Side-chain choices for a minibinder against dodecin

How can a helical binder cover the greasy side chains of a β-sheet while also satisfying the polar groups among them? Burying nonpolar surface generally helps association, but a polar group stripped of water needs a new partner. That is the problem at this site on dodecin from Nitrososphaeria, formed mainly by strands, with nearby loops and the start of a helix.

The target sequence: MVYKYIEIVGTSPTGINEAVNNAFKEASKTVKNIQWGEMGRVTFRLDENQQVEYQVEVRIGFKIERAD

The starting minibinder, 87 residues long: SIVKKSLQVYKDMIAEIKNDPNYSYEQKKAVYKNIGGENMAPMFGLDDIDEITSATIRETFSDYSEKELEEIEKDVAEIIAELKALQ

Predicted structure:
Amino acid sequence: MVYKYIEIVGTSPTGINEAVNNAFKEASKTVKNIQWGEMGRVTFRLDENQQVEYQVEVRIGFKIERAD
Amino acid sequence: SIVKKSLQVYKDMIAEIKNDPNYSYEQKKAVYKNIGGENMAPMFGLDDIDEITSATIRETFSDYSEKELEEIEKDVAEIIAELKALQ
């Protein structure tokens, strides 16, 4: 049994929840068999207009199927 | 000011997580640790919110007025209290 994970930074102008959801939405486009998600670093930045961009690192784990 | 904006962002992060039933107790603890250790403590060159003191705050923002320093201290104290409520 082998698992692989990817790290995706989800972003949102609204909050942490939306940033996490955006990361999962993006991962779901190319990754199947998602088994878990783990929140890592939670931070933010201010853009040129001092609007907030929430940034959440998400580690998304998925199962790798082998045809061995 | 950027300082006041940043403190408000920390308050907003806490408010979003505090009452969200989709977050488990352990997930809330992890987010609170991130807010404290990855966001707020580094503002003062520190690793842990337990190291933040009135002296640390005043040294970091030494060019602010006494009134502004008092407001910053109150905001920081409120955020720390919220972050520790789950510990």

All structures here are computer models, and the effects on binding are predicted from them rather than measured. Each mutant is made from, and compared with, the current lead, meaning the best design so far.

1. What does Glu16→Pro do in the binder's first helix? It is predicted to impair binding severely. Glutamate rests against target Gly15, Ile16 and Asn17, hydrogen-bonding to the backbone of the latter two and to the Asn17 side chain. The mutant cannot be placed reliably on the target, plausibly because proline offers none of those bonds and also strains helices.

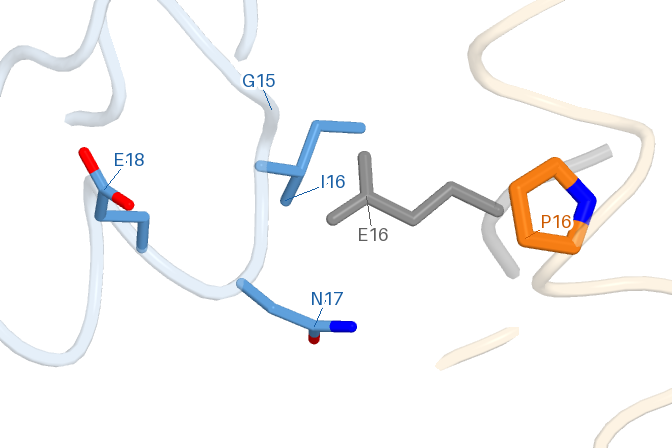
Glu16→Pro overlaid on the earlier pose, with the old side chain gray, the new one orange, and target Gly15, Ile16, Asn17 and Glu18 blue. These views use one predicted model apiece and draw its polar contacts as dashes; the description keeps to bonds found in a majority of the models.

2. How does Val31→Arg fare in the second helix? The calculation strongly disfavors it. Valine lies against target Met39, whereas the arginine mutant yields no trustworthy binding arrangement. A long, charged side chain probably fits poorly against this nonpolar spot.

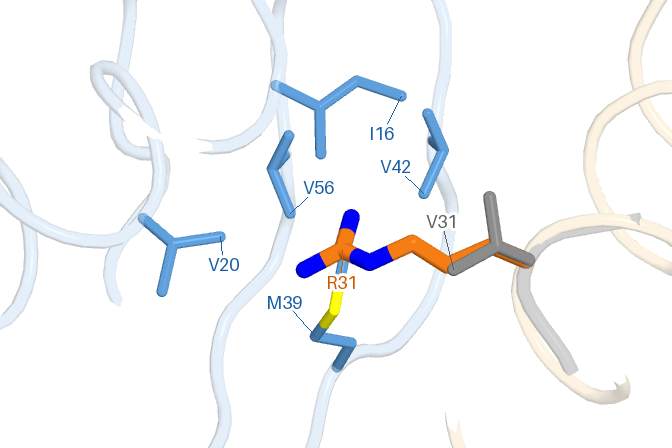
Val31→Arg superimposed on the earlier pose, near target Ile16, Met39 and Val42.

3. What about Glu16→Leu, back in the first helix? This is computed to be highly unfavorable, and the binder's placement is again uncertain. Leucine suits a helix but cannot replace the hydrogen bonds to target Ile16 and Asn17. Together with proline, it suggests that these polar links matter beyond helix stability alone.

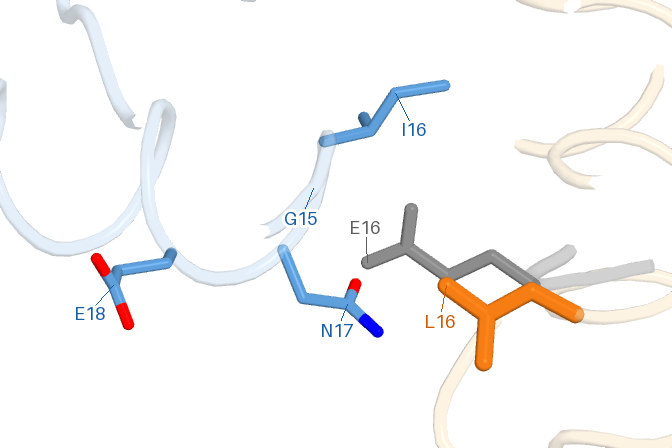
Glu16→Leu laid over the earlier pose, beside target Gly15, Ile16 and Asn17.

4. What follows from Met13→Arg in the first helix? Binding is predicted to be greatly impaired. Methionine nestles among target Ile16, Val42, Thr43, Phe44 and Tyr54, while arginine gives no dependable model of the complex. The likely cost is burying a charge in a largely hydrophobic patch.

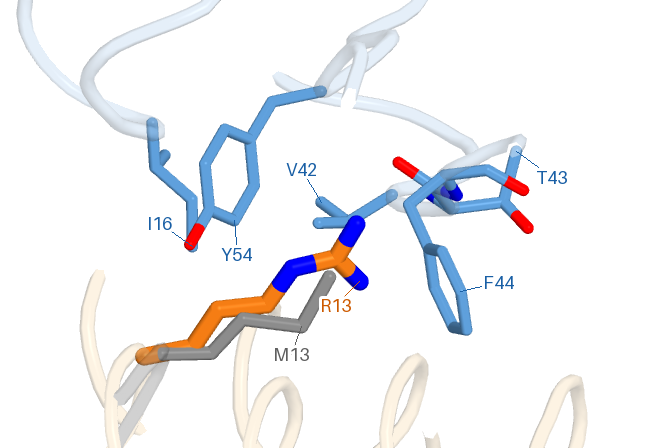
Met13→Arg overlaid on the earlier pose, among target Ile16, Val42, Phe44 and Tyr54.

5. Does Glu38→Asn, in the second helix, help or hurt? It is strongly favored by the calculation, and this mutant becomes the current lead. Asparagine still leans on target Arg41 but gives up glutamate's salt bridge to it. Binder Tyr23 and Asn39 also lose their packing against target Asn17 and Thr43, respectively. These contacts do not explain the gain.

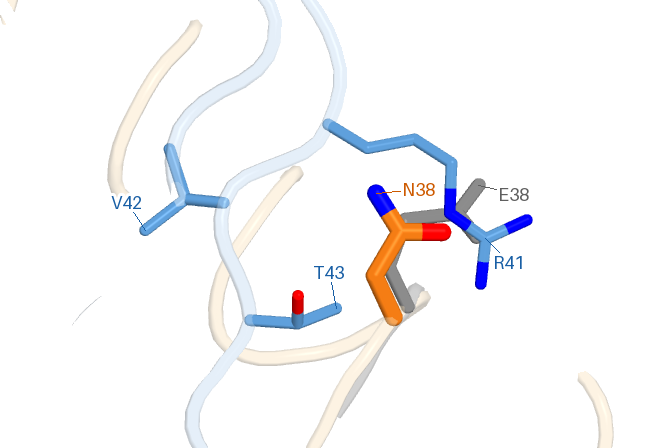
Glu38→Asn beside target Arg41, Val42 and Thr43.

6. What does Ile2→Leu do at the start of the first helix? It is computed to be unfavorable. Isoleucine only grazes target Leu46 and Gln50, while leucine settles against Leu46. The closer nonpolar contact looks attractive, so it leaves the result unexplained.

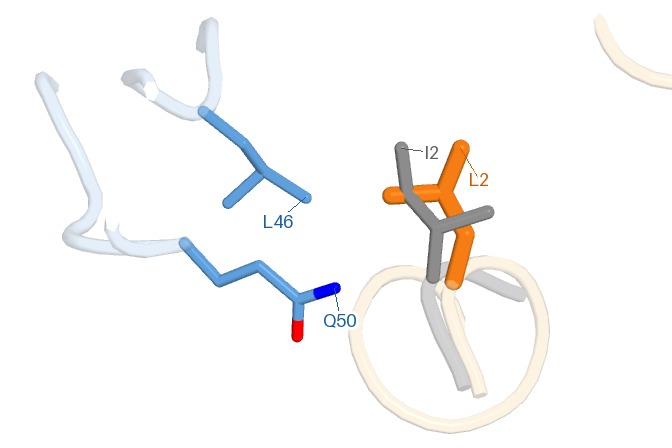
Ile2→Leu near target Leu46 and Gln50.

7. How does the second helix take Asn34→Glu? The change is predicted to impair binding. Asparagine hydrogen-bonds to the backbone of target Gly40 and Val42. Glutamate keeps the Val42 bond and the packing against Arg41 and Val42 but drops the Gly40 bond, while binder Tyr23 regains packing with target Asn17. Unlike an amide, a carboxylate cannot donate a hydrogen bond, which may suit this stretch of backbone poorly.

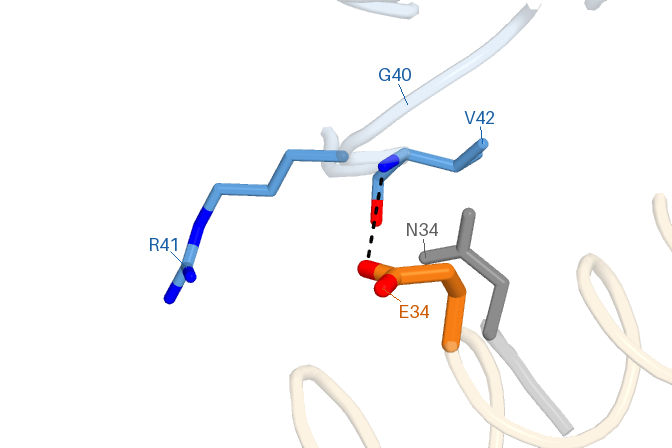
Asn34→Glu alongside target Gly40, Arg41 and Val42.

8. And Ile2→Arg, near the binder's amino terminus? This change is predicted to improve binding and is carried forward. Where isoleucine makes only glancing contact, arginine lies against target Leu46 and hydrogen-bonds to the backbone of Leu46 and Asp47. Its reach and donor groups, which both isoleucine and leucine lack, probably account for the advantage.

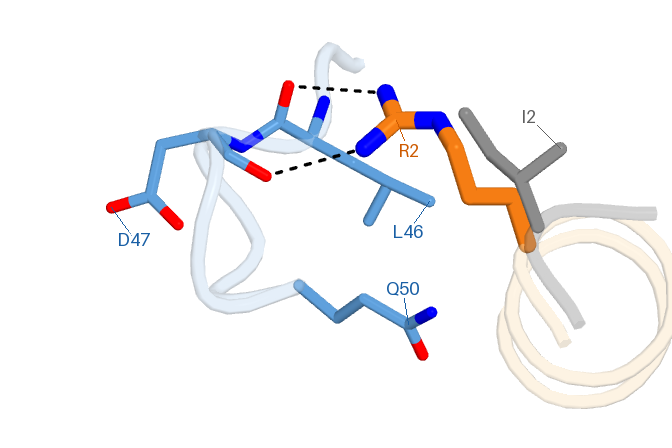
Ile2→Arg with target Leu46, Asp47 and Gln50.

9. What happens with Asn34→Lys in the second helix? It is computed to be about neutral, so asparagine stays. Lysine bonds to the backbone of target Met39 and Gly40 instead of Gly40 and Val42, and lies against all three. Binder Asn38 switches its hydrogen bond from target Arg41 to the Val42 backbone, and binder Val31 replaces Tyr23 against target Met39. The exchanges appear to cancel.

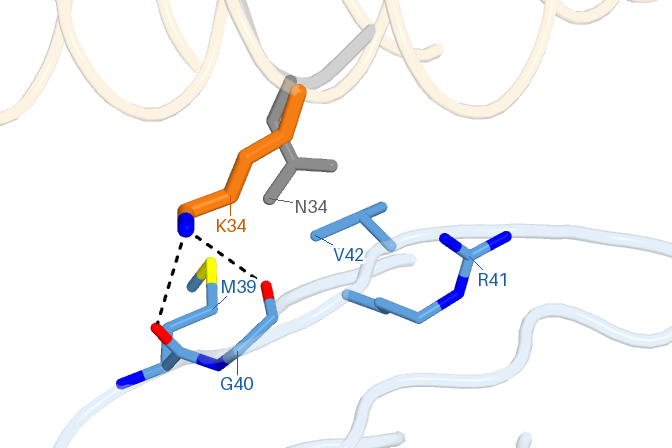
Asn34→Lys beside target Met39, Gly40, Arg41 and Val42.

10. How does Asn38→Thr, a turn farther along, compare? The calculation disfavors it. In the current lead, asparagine both touches and hydrogen-bonds to target Arg41, whereas threonine merely brushes Arg41, Val42 and Thr43. Binder Asn34 also loses its bond to target Gly40. The short, branched threonine may lack the reach that asparagine and glutamate share.

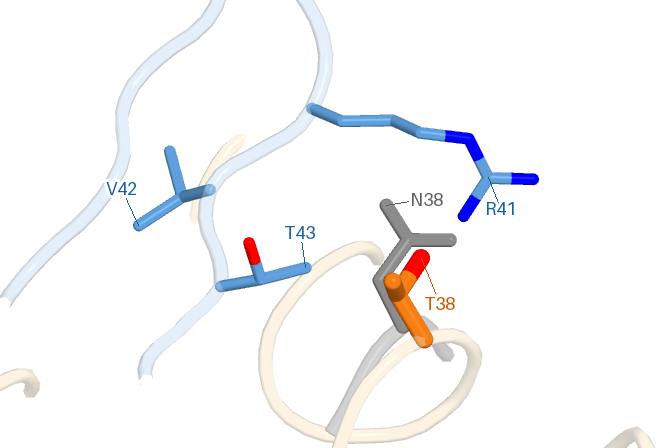
Asn38→Thr near target Arg41, Val42 and Thr43.

11. What is the effect of Asn34→Gln, which lengthens the side chain by one carbon? Predicted binding is essentially unchanged, and the current lead stands. Glutamine retains the packing against target Arg41 and Val42 and the Val42 backbone bond, but not the Gly40 bond. Glutamate makes those same contacts and fares worse, so its charge is a likelier culprit than the missing bond alone.

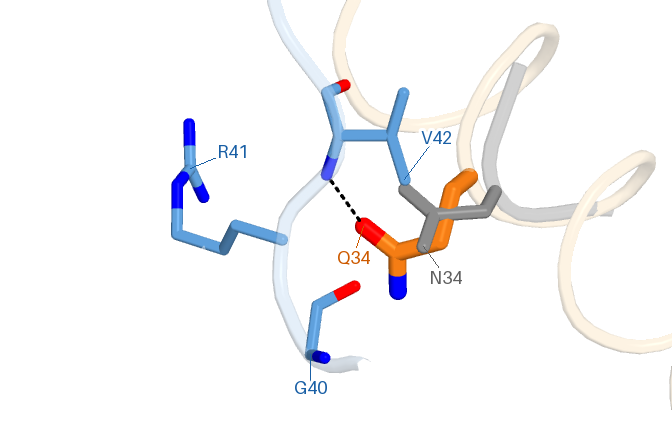
Asn34→Gln with target Gly40, Arg41 and Val42.

12. What comes of Asn39→Met in the binder's second helix? It is computed to be very unfavorable. Asparagine hydrogen-bonds to the backbone of target Val42 and touches Phe44. Methionine spreads over Val42, Thr43 and Phe44 without that bond, and binder Asn38 loses its bond to target Arg41. Even with binder Met13 and Tyr23 adding contact with target Val42 and Asn17, extra packing apparently cannot repay the lost polar interactions.

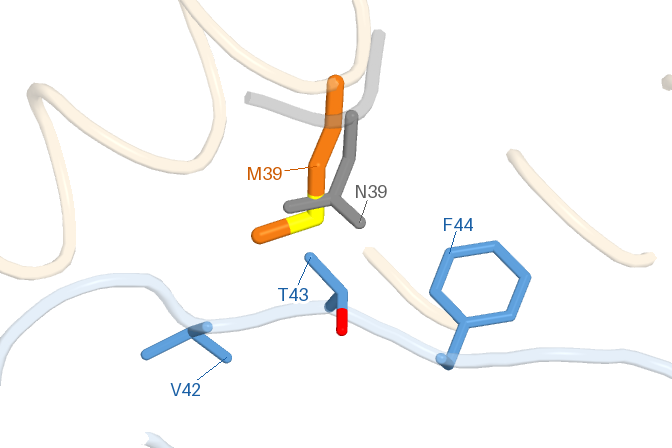
Asn39→Met beside target Val42, Thr43 and Phe44.

13. How does Tyr23→Met play out in the loop following the first helix? The calculation disfavors it heavily. Tyrosine hydrogen-bonds to target Asn17 and rests on target Met39, while methionine scarcely reaches either. Binder Val31 picks up contact with that Met39, but binder Glu16 and Asn39 lose packing against target Asn17 and Phe44. Tyrosine's ring and hydroxyl seem to serve a nonpolar and a polar neighbor at once.

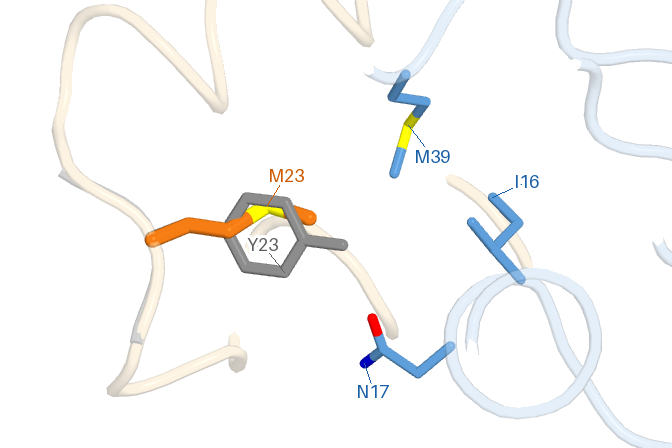
Tyr23→Met near target Ile16, Asn17 and Met39.

14. What does Tyr10→Met do in the first helix? It is computed to be favorable and joins the current lead. Both side chains lie against target Phe44, so the contacts alone do not reveal why. Flexible methionine may simply fit the aromatic ring more comfortably.

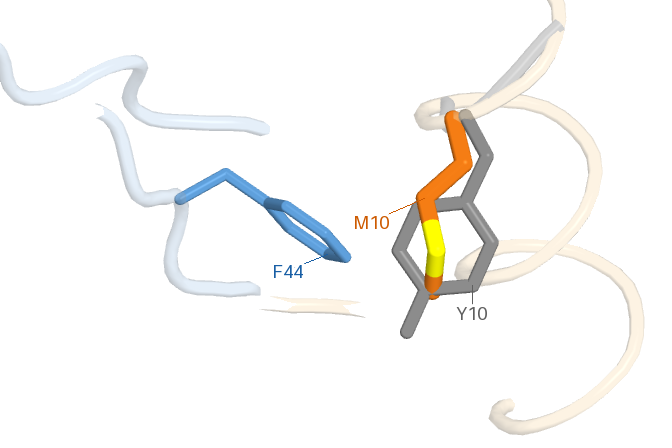
Tyr10→Met next to target Phe44.

15. What if Asn38→Glu restores the starting residue in the second helix? The calculation shows no real preference, and asparagine is kept. Both residues touch target Arg41, and glutamate adds a salt bridge, while binder Val31 and Asn39 gain contact with target Met39 and Thr43. Asparagine's large earlier advantage does not recur, so it may depend on the surrounding sequence or reflect variability in the predictions.

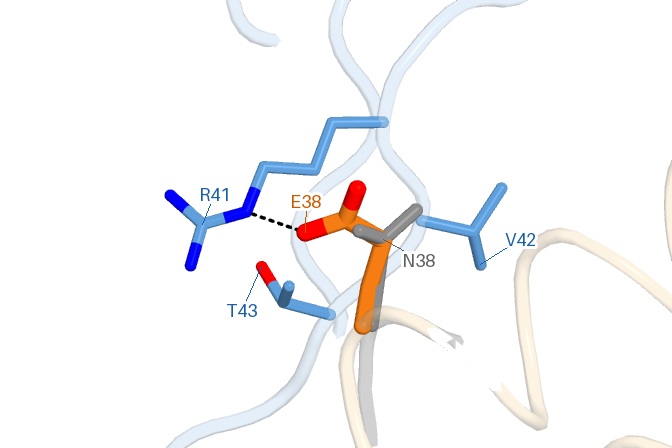
Asn38→Glu with target Arg41, Val42 and Thr43.

16. How does Asp20→His fare in the loop after the first helix? It is predicted to impair binding. Aspartate hydrogen-bonds to target Asn17, which histidine hardly contacts. Binder Val31 gains packing against target Met39, but this apparently does not make up for the lost bond.

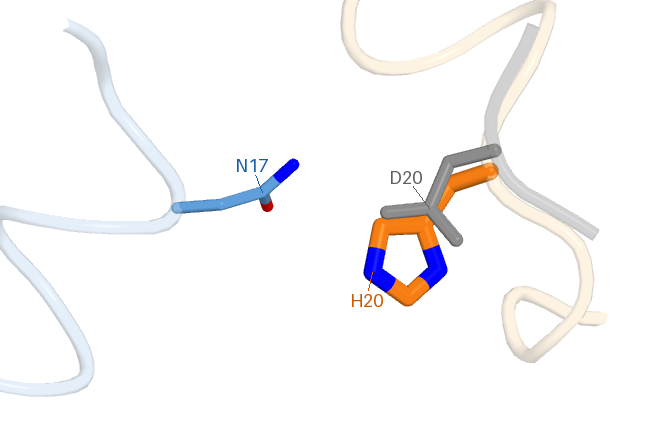
Asp20→His beside target Asn17.

The best design of the series carries Ile2→Arg/Tyr10→Met/Glu38→Asn. Its interface is modelled with confidence, and it is predicted to bind far better than the start.

Its sequence: SRVKKSLQVMKDMIAEIKNDPNYSYEQKKAVYKNIGGNNMAPMFGLDDIDEITSATIRETFSDYSEKELEEIEKDVAEIIAELKALQ

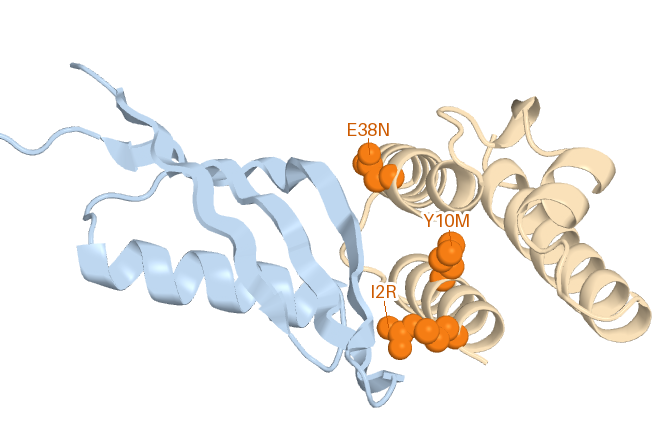
The whole final complex, with the target pale blue, the binder pale orange, and the side chains that differ from the start as orange spheres.

Against this target, the predictions favor a nonpolar center bordered by hydrogen bonds. Binder Val9, Met10, Met13 and Ile17 cover the patch formed by target Ile16, Phe44, Val52 and Tyr54, with methionine preferred to tyrosine at position 10. Around target Asn17, the favored binder residues are Glu16, Asp20 and Tyr23, each able to hydrogen-bond there.

Along the target's strands, the calculation prefers side chains that can bond to backbone: a long donor such as arginine at binder position 2, asparagine at 39, and asparagine, glutamine or lysine at 34. Position 38 does best when it reaches target Arg41, though a salt bridge brings no predicted advantage.

The choices to avoid in the binder are arginine at 13 or 31, glutamate at 34, threonine at 38, leucine at 2, histidine at 20, and nonpolar replacements at 16, 23 or 39. Added packing is not expected to rescue a change that gives up the hydrogen bonds at those last positions.